The target is histidinol-phosphatase from Bacillota.

Target sequence: MKTLSDYHVHTSFSGDSNTSPETMIQQAAARGIRHICLTDHMDYDYTEGDVCFEFDPKEYFHRILPLRERYRDQIDVAIGIELGLQPYLSKKHHNLAFSHSFDFIIGSIHLVHTQDPYFPSYFEGRSEEDAYREYFQCALQNLESYSNFDTFGHLDYVVRYGPAQNRNYSYEKYRDIIDEILRSLIRRDIGLEINTGGYRCGLGTTNPCREIVSRYRELGGKIITLGSDAHSPEYLASQMEQAVRMAKECGFQSHFIFHNRKPEELPL

Starting nanobody, numbered sequentially rather than by an antibody scheme: EVQLVESGGGLVQPGRSLTLSCAASGFTLSDYLTGWYRQAPGKQRELVAAIEGDLIEYADSVKGRFTISRDNAKNSIYLQMNSLRPEDTALYYCAAHSRLYSARYWGQGTQVTVSS

The predicted pose of the binder on its target:
């Protein structure tokens, strides 16, 4: 990657991350990241576990805008958000996006019928295959309900937490529903996130897997972003070189960054 | 470097008890959702029990018979298995994952065989 970017990063504004925005920005700059987007969780109505995934957007901008200015000669800081999509939240997400000047919005599926696959109970009482299929069906339903975001986050996130993970998983098994999702993204001009968190979860690949990234390209998808899903500084831009190589092998020549919801093309 | 090591498996008679242990090295287990999974021959791997902070989950098939616990000082989790049945026969795996570190780890497994 000629210009190193990380477009999926969490800070202490996320309920599952403890590092301040300033420390994440400083560490990103020290690692040679030129473009970072902070994309903290906004998962409304998340009731699983003891973690709150909501923050005050006014406080978020108030804290980060001065940091963007302070470090502007070292690193380009974009102010983004990761939305936990649920079909009934479309008006709430619209109001959030309309009321604030986010640079970049990730739409992600973290809850399937109120259950997060992170928790093992999501898989109880049914086959792994059925649980994975339901996740993808939920993804398609959410895209039909709300599409005012810039990239679709870690499309096969559920595979991180399955009892067998990707041992019995392939694009081909779920091609029917995955192709519908990819066509919906392209029709709605939504980019595909390539998320390196899959490597750390032991999948040996990104989320989504290579075959899905290749298929997105084949169907005419143009916009990709690269994100580490880092919740702490040591994982900033982790395995990004591997993800870049995979994206090039799938036929992409560029990745994208965003300012004020507008994509900007950068070479891989 | 990062390891999960199970121990305590073996052959036991129905109705008896067994305790499994899982020791973690290379990471702090209390920062993770941790638990026990099992896989019987010809079946898919399934949850047995999980713990994260004060939150504990059990599979329906083991509720009231199995107890998961954590010892932070020893960086270990345990599975107390009481009233064992032949259908509890499986390879038992320790696992850990965390969204904070975006990481998932598995042990190699320990065999539990319940036979009359």
């Amino acid at each position: 990657m000629k210009t190193l970017s990380d477009y999926h990063v969490h800070t202490s504004f996320s309920g599952d991350s403890n590092t301040s925005p300033e420390t994440m920005i400083q560490q990103a700059a020290a690692r040679g990241i030129r473009h970072i987007c902070l994309t903290d969780h906004m998962d409304y109505d998340y009731t699983e576990g003891d973690v709150c995934f909501e923050f005050d957007p006014k406080e978020y901008f108030h804290r980060i805008l001065p940091l963007r200015e302070r470090y502007r000669d070292q690193i380009d800081v974009a102010i983004g958000i990761e939305l936990g999509l649920q079909p009934y939240l479309s008006k709430k997400h619209h109001n959030l996006a309309f009321s604030h000047s986010f640079d970049f919005i990730i739409g992600s599926i973290h809850l399937v019928h109120t259950q997060d696959p992170y928790f093992p109970s999501y898989f109880e009482g049914r086959s792994e295959e059925d649980a994975y299929r339901e996740y993808f069906q939920c993804a398609l339903q959410n895209l039909e309900s709300y599409s005012n975001f810039d990239t679709f986050g870690h499309l096969d996130y559920v595979v991180r937490y399955g009892p067998a993970q990707n041992r019995n998983y392939s694009y081909e098994k779920y091609r029917d529903i995955i192709d519908e999702i990819l066509r919906s993204l392209i029709r709605r001009d939504i980019g595909l996130e390539i998320n390196t968190g899959g490597y750390r979860c032991g999948l040996g690949t990104t989320n989504p897997c290579r075959e899905i990234v290749s298929r997105y390209r084949e169907l005419g998808g143009k916009i990709i972003t690269l994100g580490s899903d880092a919740h702490s500084p040591e994982y900033l831009a982790s395995q990004m070189e591997q993800a870049v190589r995979m994206a090039k092998e799938c036929g992409f020549q560029s990745h994208f960054i965003f300012h004020n919801r507008k994509p900007e093309e950068l070479p891989l | 470097e990062v390891q999960l090591v199970e121990s305590g498996g073996g052959l036991v008679q129905p109705g008896r008890s067994l305790t499994l242990s899982c020791a973690a090295s290379g990471f702090t287990l209390s920062d993770y959702l941790t638990g026990w999974y099992r896989q019987a021959p010809g079946k898919q791997r399934e949850l047995v029990a999980a713990i994260e902070g004060d939150l504990i989950e059990y599979a329906d098939s083991v509720k009231g018979r199995f107890t998961i616990s954590r010892d932070n000082a020893k960086n270990s989790i345990y599975l107390q298995m009481n009233s064992l049945r032949p259908e509890d026969t499986a390879l038992y795996y320790c696992a850990a994952h965390s969204r904070l570190y975006s990481a998932r780890y598995w042990g190699q497994g320990t065999q539990v065989t319940v036979s009359s």

All structures here are modelled, and all effects on binding are predicted from them, not measured.

## Trial 1: Two arginines in CDR3

We begin with two binder edits, tyrosine 101 to arginine and alanine 103 to arginine. Tyr101 rests against target Tyr235 and hydrogen-bonds through its backbone to Arg200, while Ala103 only grazes target Arg200 and Cys201.

The pair ranks far worse than the start, which remains the incumbent. There is no reliable pose to inspect. Added positive charge near target Arg200 may be responsible, or lost aromatic packing, but we cannot separate the edits.

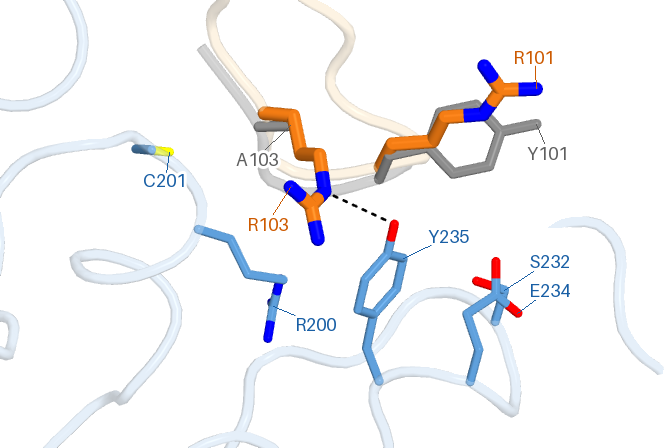
Tyrosine 101 to arginine and alanine 103 to arginine, with old side chains gray, new ones orange, and target residues, including Arg200 and Tyr235, blue. In every panel, a dashed line is a polar contact in that particular model; some don't hold up in repeat predictions, and the text doesn't count them.

## Trial 2: Aspartate at 102

Between those positions comes serine 102 to aspartate. The serine lies against target Arg200, hydrogen-bonding to it and to the backbones of Cys201 and Asp229.

Computed binding holds about level, and the incumbent stays. Aspartate forms a salt bridge with target Arg200 but sits near negatively charged Asp229, so attraction and repulsion may cancel.

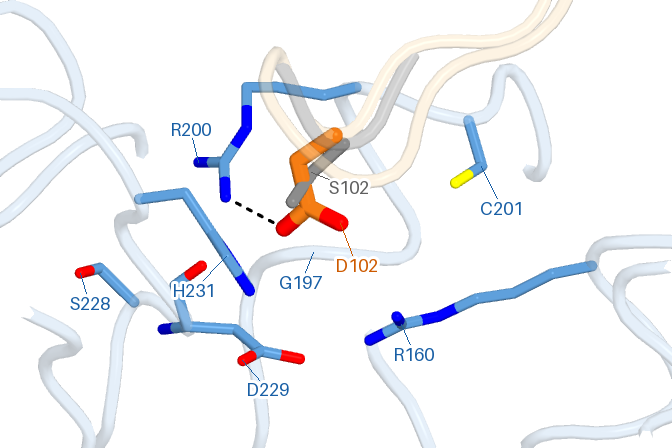
Serine 102 to aspartate, with target Arg200, Cys201 and Asp229.

## Trial 3: Asparagine at 55

Now to the binder's CDR2, for leucine 55 to asparagine. The leucine merely brushes target Gly49.

The variant ranks about the same and is not kept. Asparagine just skims target Asp50, apparently trading one marginal contact for another.

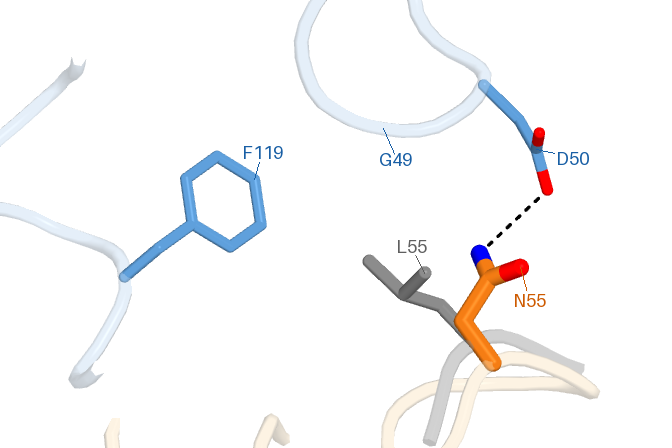
Leucine 55 to asparagine, with target Gly49, Asp50 and Phe119.

## Trial 4: Tyrosine at 104

Back in CDR3, take arginine 104 to tyrosine. The arginine hydrogen-bonds to the target backbone at Arg160 and Tyr161, and leans on Tyr161 and Cys201.

Computed binding goes down sharply, and the binder cannot be placed with confidence. Arginine offers several hydrogen-bond donors on a flexible arm, an arrangement that tyrosine probably cannot imitate.

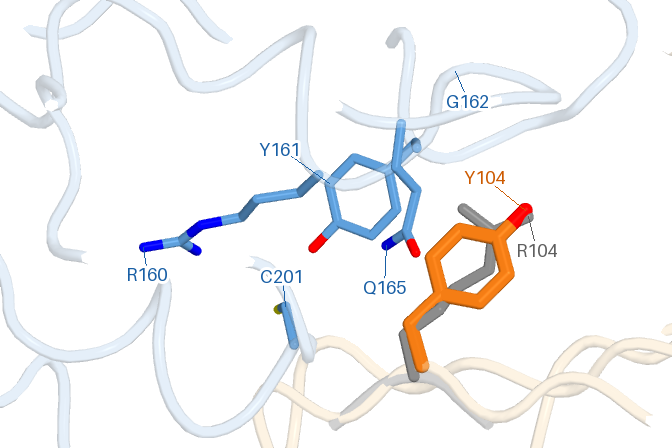
Arginine 104 to tyrosine, with target Arg160, Tyr161 and Cys201.

## Trial 5: Tryptophan at 97

Near the start of that loop, we have histidine 97 to tryptophan. The histidine nestles against target Tyr118 and Tyr161 and hydrogen-bonds to the Tyr118 backbone.

This design scores far below the incumbent. Its pose is uncertain, but the larger ring system may not fit beside the two tyrosines.

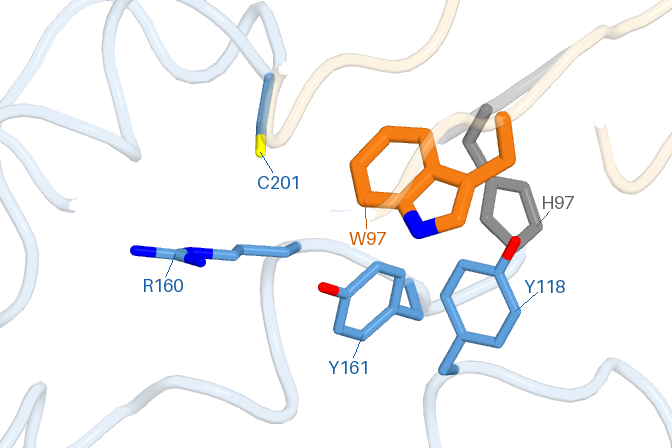
Histidine 97 to tryptophan, with target Tyr118 and Tyr161.

## Trial 6: Edits in two loops

Here glutamate 57 to threonine, in CDR2, accompanies leucine 100 to glycine, in CDR3. The glutamate hydrogen-bonds to target Ser121, while the leucine makes glancing contacts around target Asp16 and His231.

Together they are predicted to diminish binding greatly, and both are dropped. No dependable pose emerges. Threonine may fall short of Ser121, or glycine may loosen CDR3; this trial cannot tell us which edit matters.

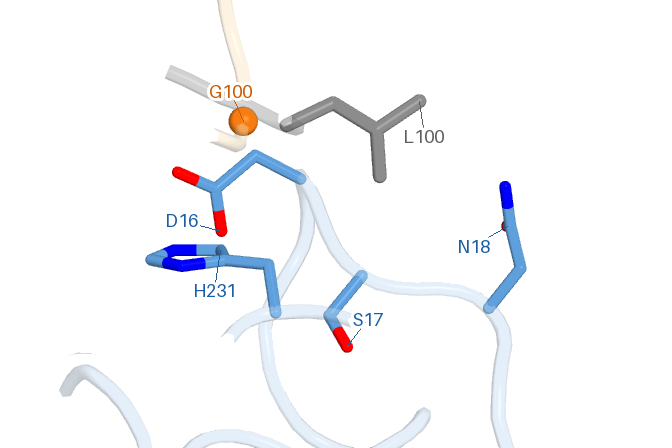
Leucine 100 to glycine, with target Asp16, Ser17, Asn18 and His231.

## Trial 7: Threonine at 104

Next, arginine 104 to threonine puts a small polar residue where the binder bonds to the backbone of target Arg160 and Tyr161.

It underperforms badly in silico, with no trustworthy pose. Since both tyrosine and threonine fare poorly, arginine's reach and donor groups are likely what count.

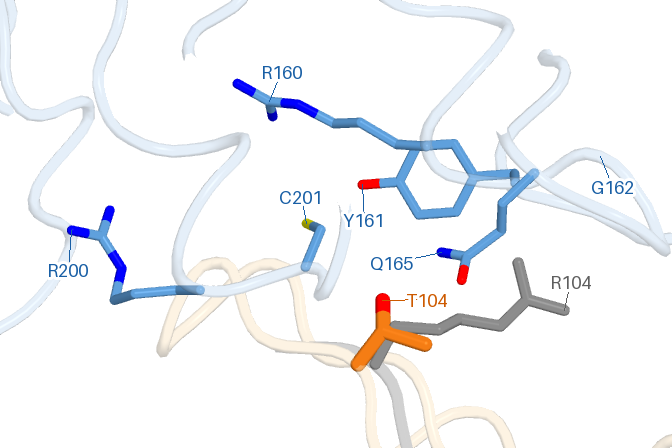
Arginine 104 to threonine, with target Arg160, Tyr161 and Gly162.

## Trial 8: Arginine at 55

Consider leucine 55 to arginine, at the CDR2 position that only brushes target Gly49.

Computed binding goes up substantially, and this becomes the incumbent. Arginine forms a salt bridge with target Glu48 and lies against Phe119, although binder Glu57 loses a hydrogen bond to target Ser121. A long, positive side chain seems to engage partners that leucine and asparagine miss.

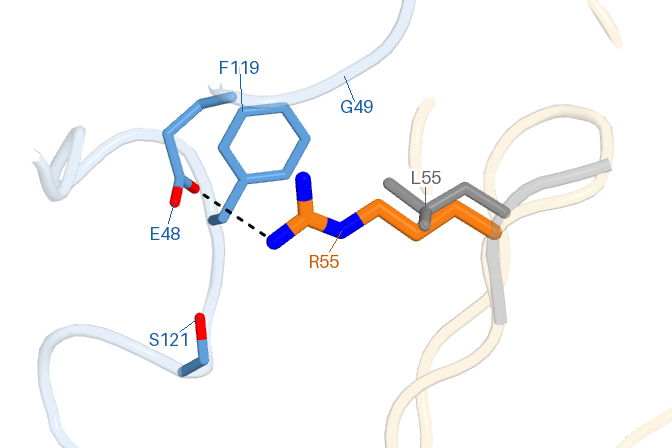
Leucine 55 to arginine, with target Glu48 and Phe119.

## Trial 9: Lysine at 99

With binder Arg55 in place, we turn to arginine 99 to lysine in CDR3. This arginine pairs with target Asp16 and Asp116, hydrogen-bonds to Tyr46, and presses against Asp16 and Tyr118.

The two designs score about level, so arginine stays. Lysine gives up target Asp16 but keeps the other partners, suggesting that Asp16 contributes little here.

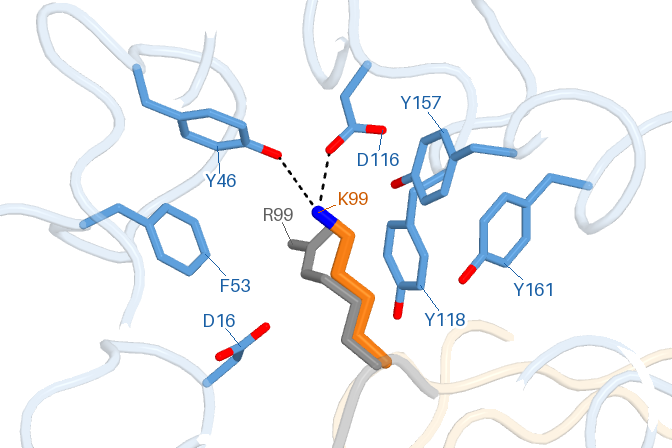
Arginine 99 to lysine, with target Asp16, Tyr46, Asp116 and Tyr118.

## Trial 10: Tyrosine at 97

Histidine 97 to tyrosine changes the binder ring that sits against target Tyr118 and Tyr161 and bonds to the Tyr118 backbone.

The variant ranks worse than the incumbent. The new ring hardly meets either tyrosine, the hydrogen bond disappears, and binder Arg99 loses its salt bridge to target Asp16. As with tryptophan, a larger ring appears to suit this spot poorly.

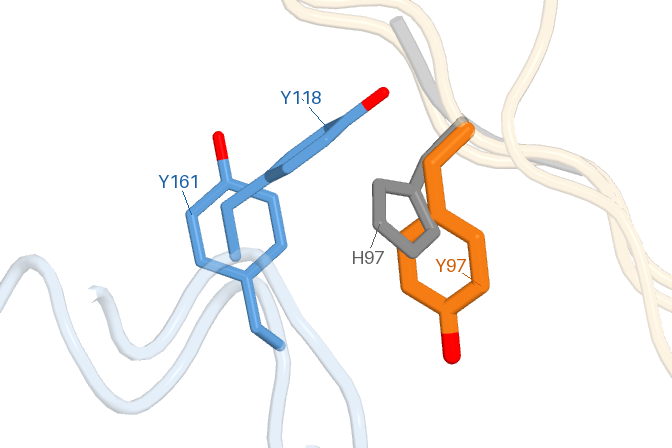
Histidine 97 to tyrosine, with target Tyr118 and Tyr161.

## Trial 11: Alanine at 34

Over in CDR1, the edit is threonine 34 to alanine. The threonine has no consistent contact with the target.

Alanine outperforms it in silico and joins the incumbent. It makes no lasting target contact either, so the contacts do not explain the gain. An effect on the nanobody's own packing is one possibility.

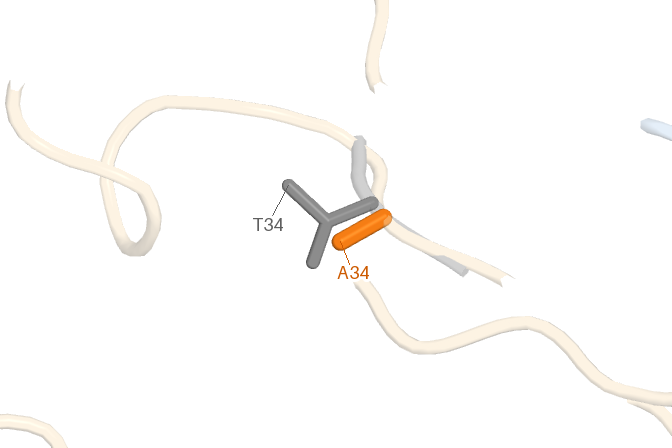
Threonine 34 to alanine, with no target residue near enough to draw.

## Trial 12: Threonine at 55

Now comes arginine 55 to threonine, where the binder meets target Glu48 and Phe119.

The result ranks far worse, and arginine remains. Threonine finds no steady partner, which supports the idea that this position benefits from length and positive charge.

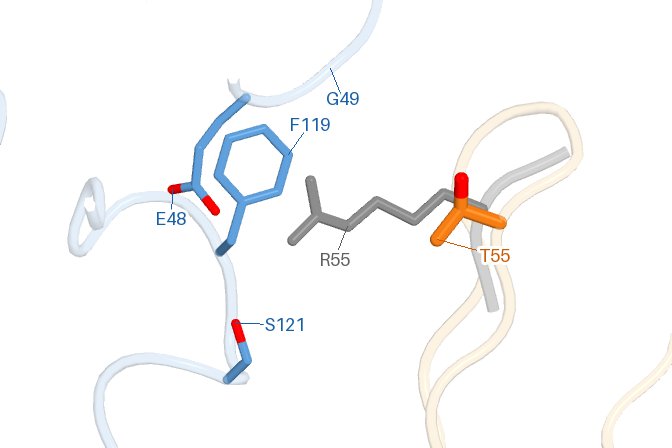
Arginine 55 to threonine, with target Glu48 and Phe119.

## Trial 13: Lysine at 102

We return to CDR3 for serine 102 to lysine. In the incumbent, the serine touches and hydrogen-bonds to target Arg200.

Lysine scores below serine and is set aside. It gains a salt bridge to target Asp229 and a backbone hydrogen bond with Cys201, and neighbouring binder contacts shift. However, it loses serine's bond to Arg200 and lies near both that arginine and target Arg160, where repulsion may outweigh the gains.

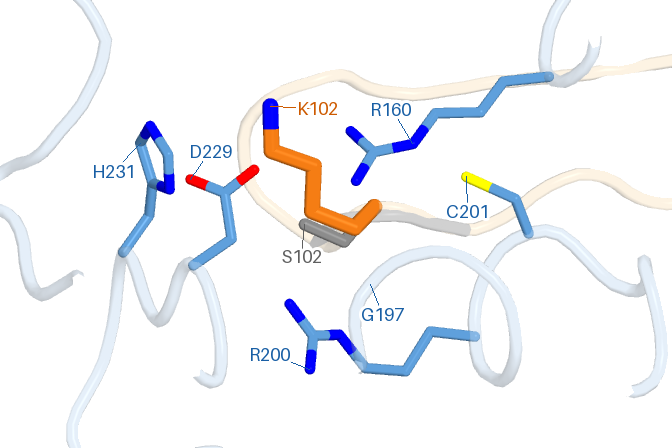
Serine 102 to lysine, with target Arg160, Arg200 and Asp229.

## Trial 14: Proline at 103

One step along the binder is alanine 103 to proline. The alanine lightly touches target Arg200 and Cys201.

This edit is predicted to diminish binding, so the incumbent stands. Proline's faint contacts with target Arg200 and Tyr235 explain little, though its ring may constrain the loop unfavorably.

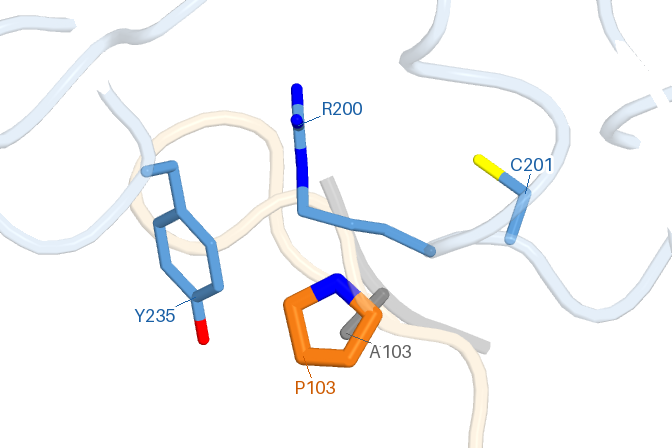
Alanine 103 to proline, with target Arg200, Cys201 and Tyr235.

## Trial 15: Two glutamines in CDR3

Serine 102 to glutamine arrives together with alanine 103 to glutamine. The serine bonds to target Arg200, and the alanine grazes Arg200 and Cys201.

The pair is predicted to boost binding, and both edits are kept. Binder Gln102 hydrogen-bonds to target Arg200 and Asp229, pairs backbones with Cys201, and rests against Asp229 and His231. Binder Gln103 hydrogen-bonds to target Tyr235. Nearby, binder Leu100 settles against target His231 and binder Arg99 against target Phe53, while the Asp16 salt bridge and binder Glu57's packing against target Ser121 are lost.

A neutral amide can both donate and accept hydrogen bonds, so it may suit the mixed charges around position 102 better than aspartate or lysine. Still, neither edit can take the credit alone.

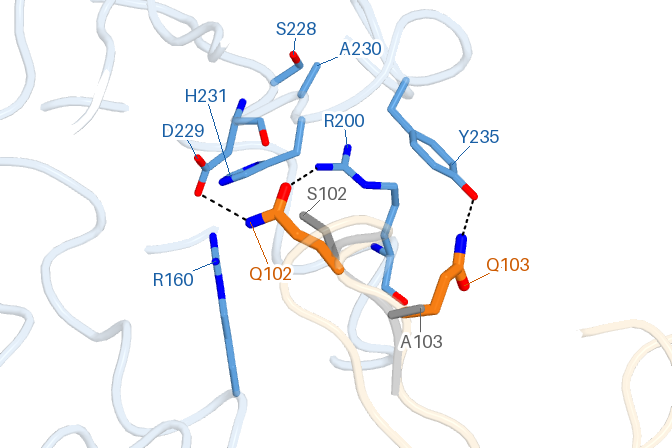
Serine 102 to glutamine and alanine 103 to glutamine, with target Arg200, Asp229, His231 and Tyr235.

The best design overall thus carries threonine 34 to alanine, leucine 55 to arginine, serine 102 to glutamine and alanine 103 to glutamine. It ranks far better than the start, with a confidently predicted interface.

Final sequence: EVQLVESGGGLVQPGRSLTLSCAASGFTLSDYLAGWYRQAPGKQRELVAAIEGDRIEYADSVKGRFTISRDNAKNSIYLQMNSLRPEDTALYYCAAHSRLYQQRYWGQGTQVTVSS

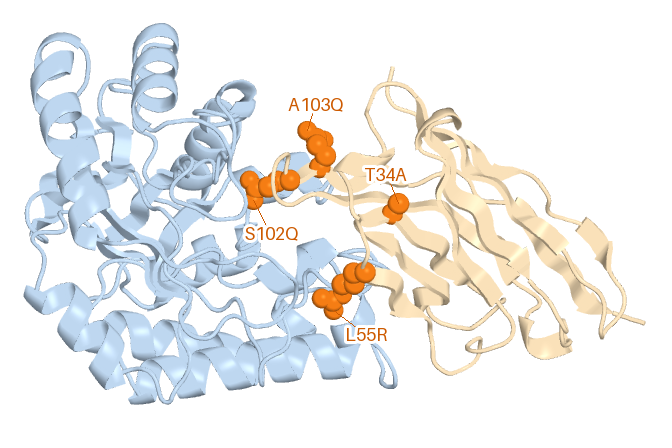
The final complex, with the target pale blue, the binder pale orange, and side chains that differ from the start as orange spheres.

So what does this target want? The predictions favor a binder with compact His97 against target Tyr118 and Tyr161, Arg104 bonding to the target backbone around Tyr161, and Arg55 reaching target Glu48 and Phe119. At binder position 99, facing target Asp116, arginine and lysine serve about equally. Binder Leu33, Glu52 and several framework residues also line the interface, but go untested.

The predictions also favor neutral, polar glutamines together at binder positions 102 and 103, and alanine at 34. They argue against larger rings at 97, replacing arginine at 55 or 104, lysine at 102 and proline at 103. Two combinations are also best avoided: arginines at 101 and 103, and threonine at 57 with glycine at 100.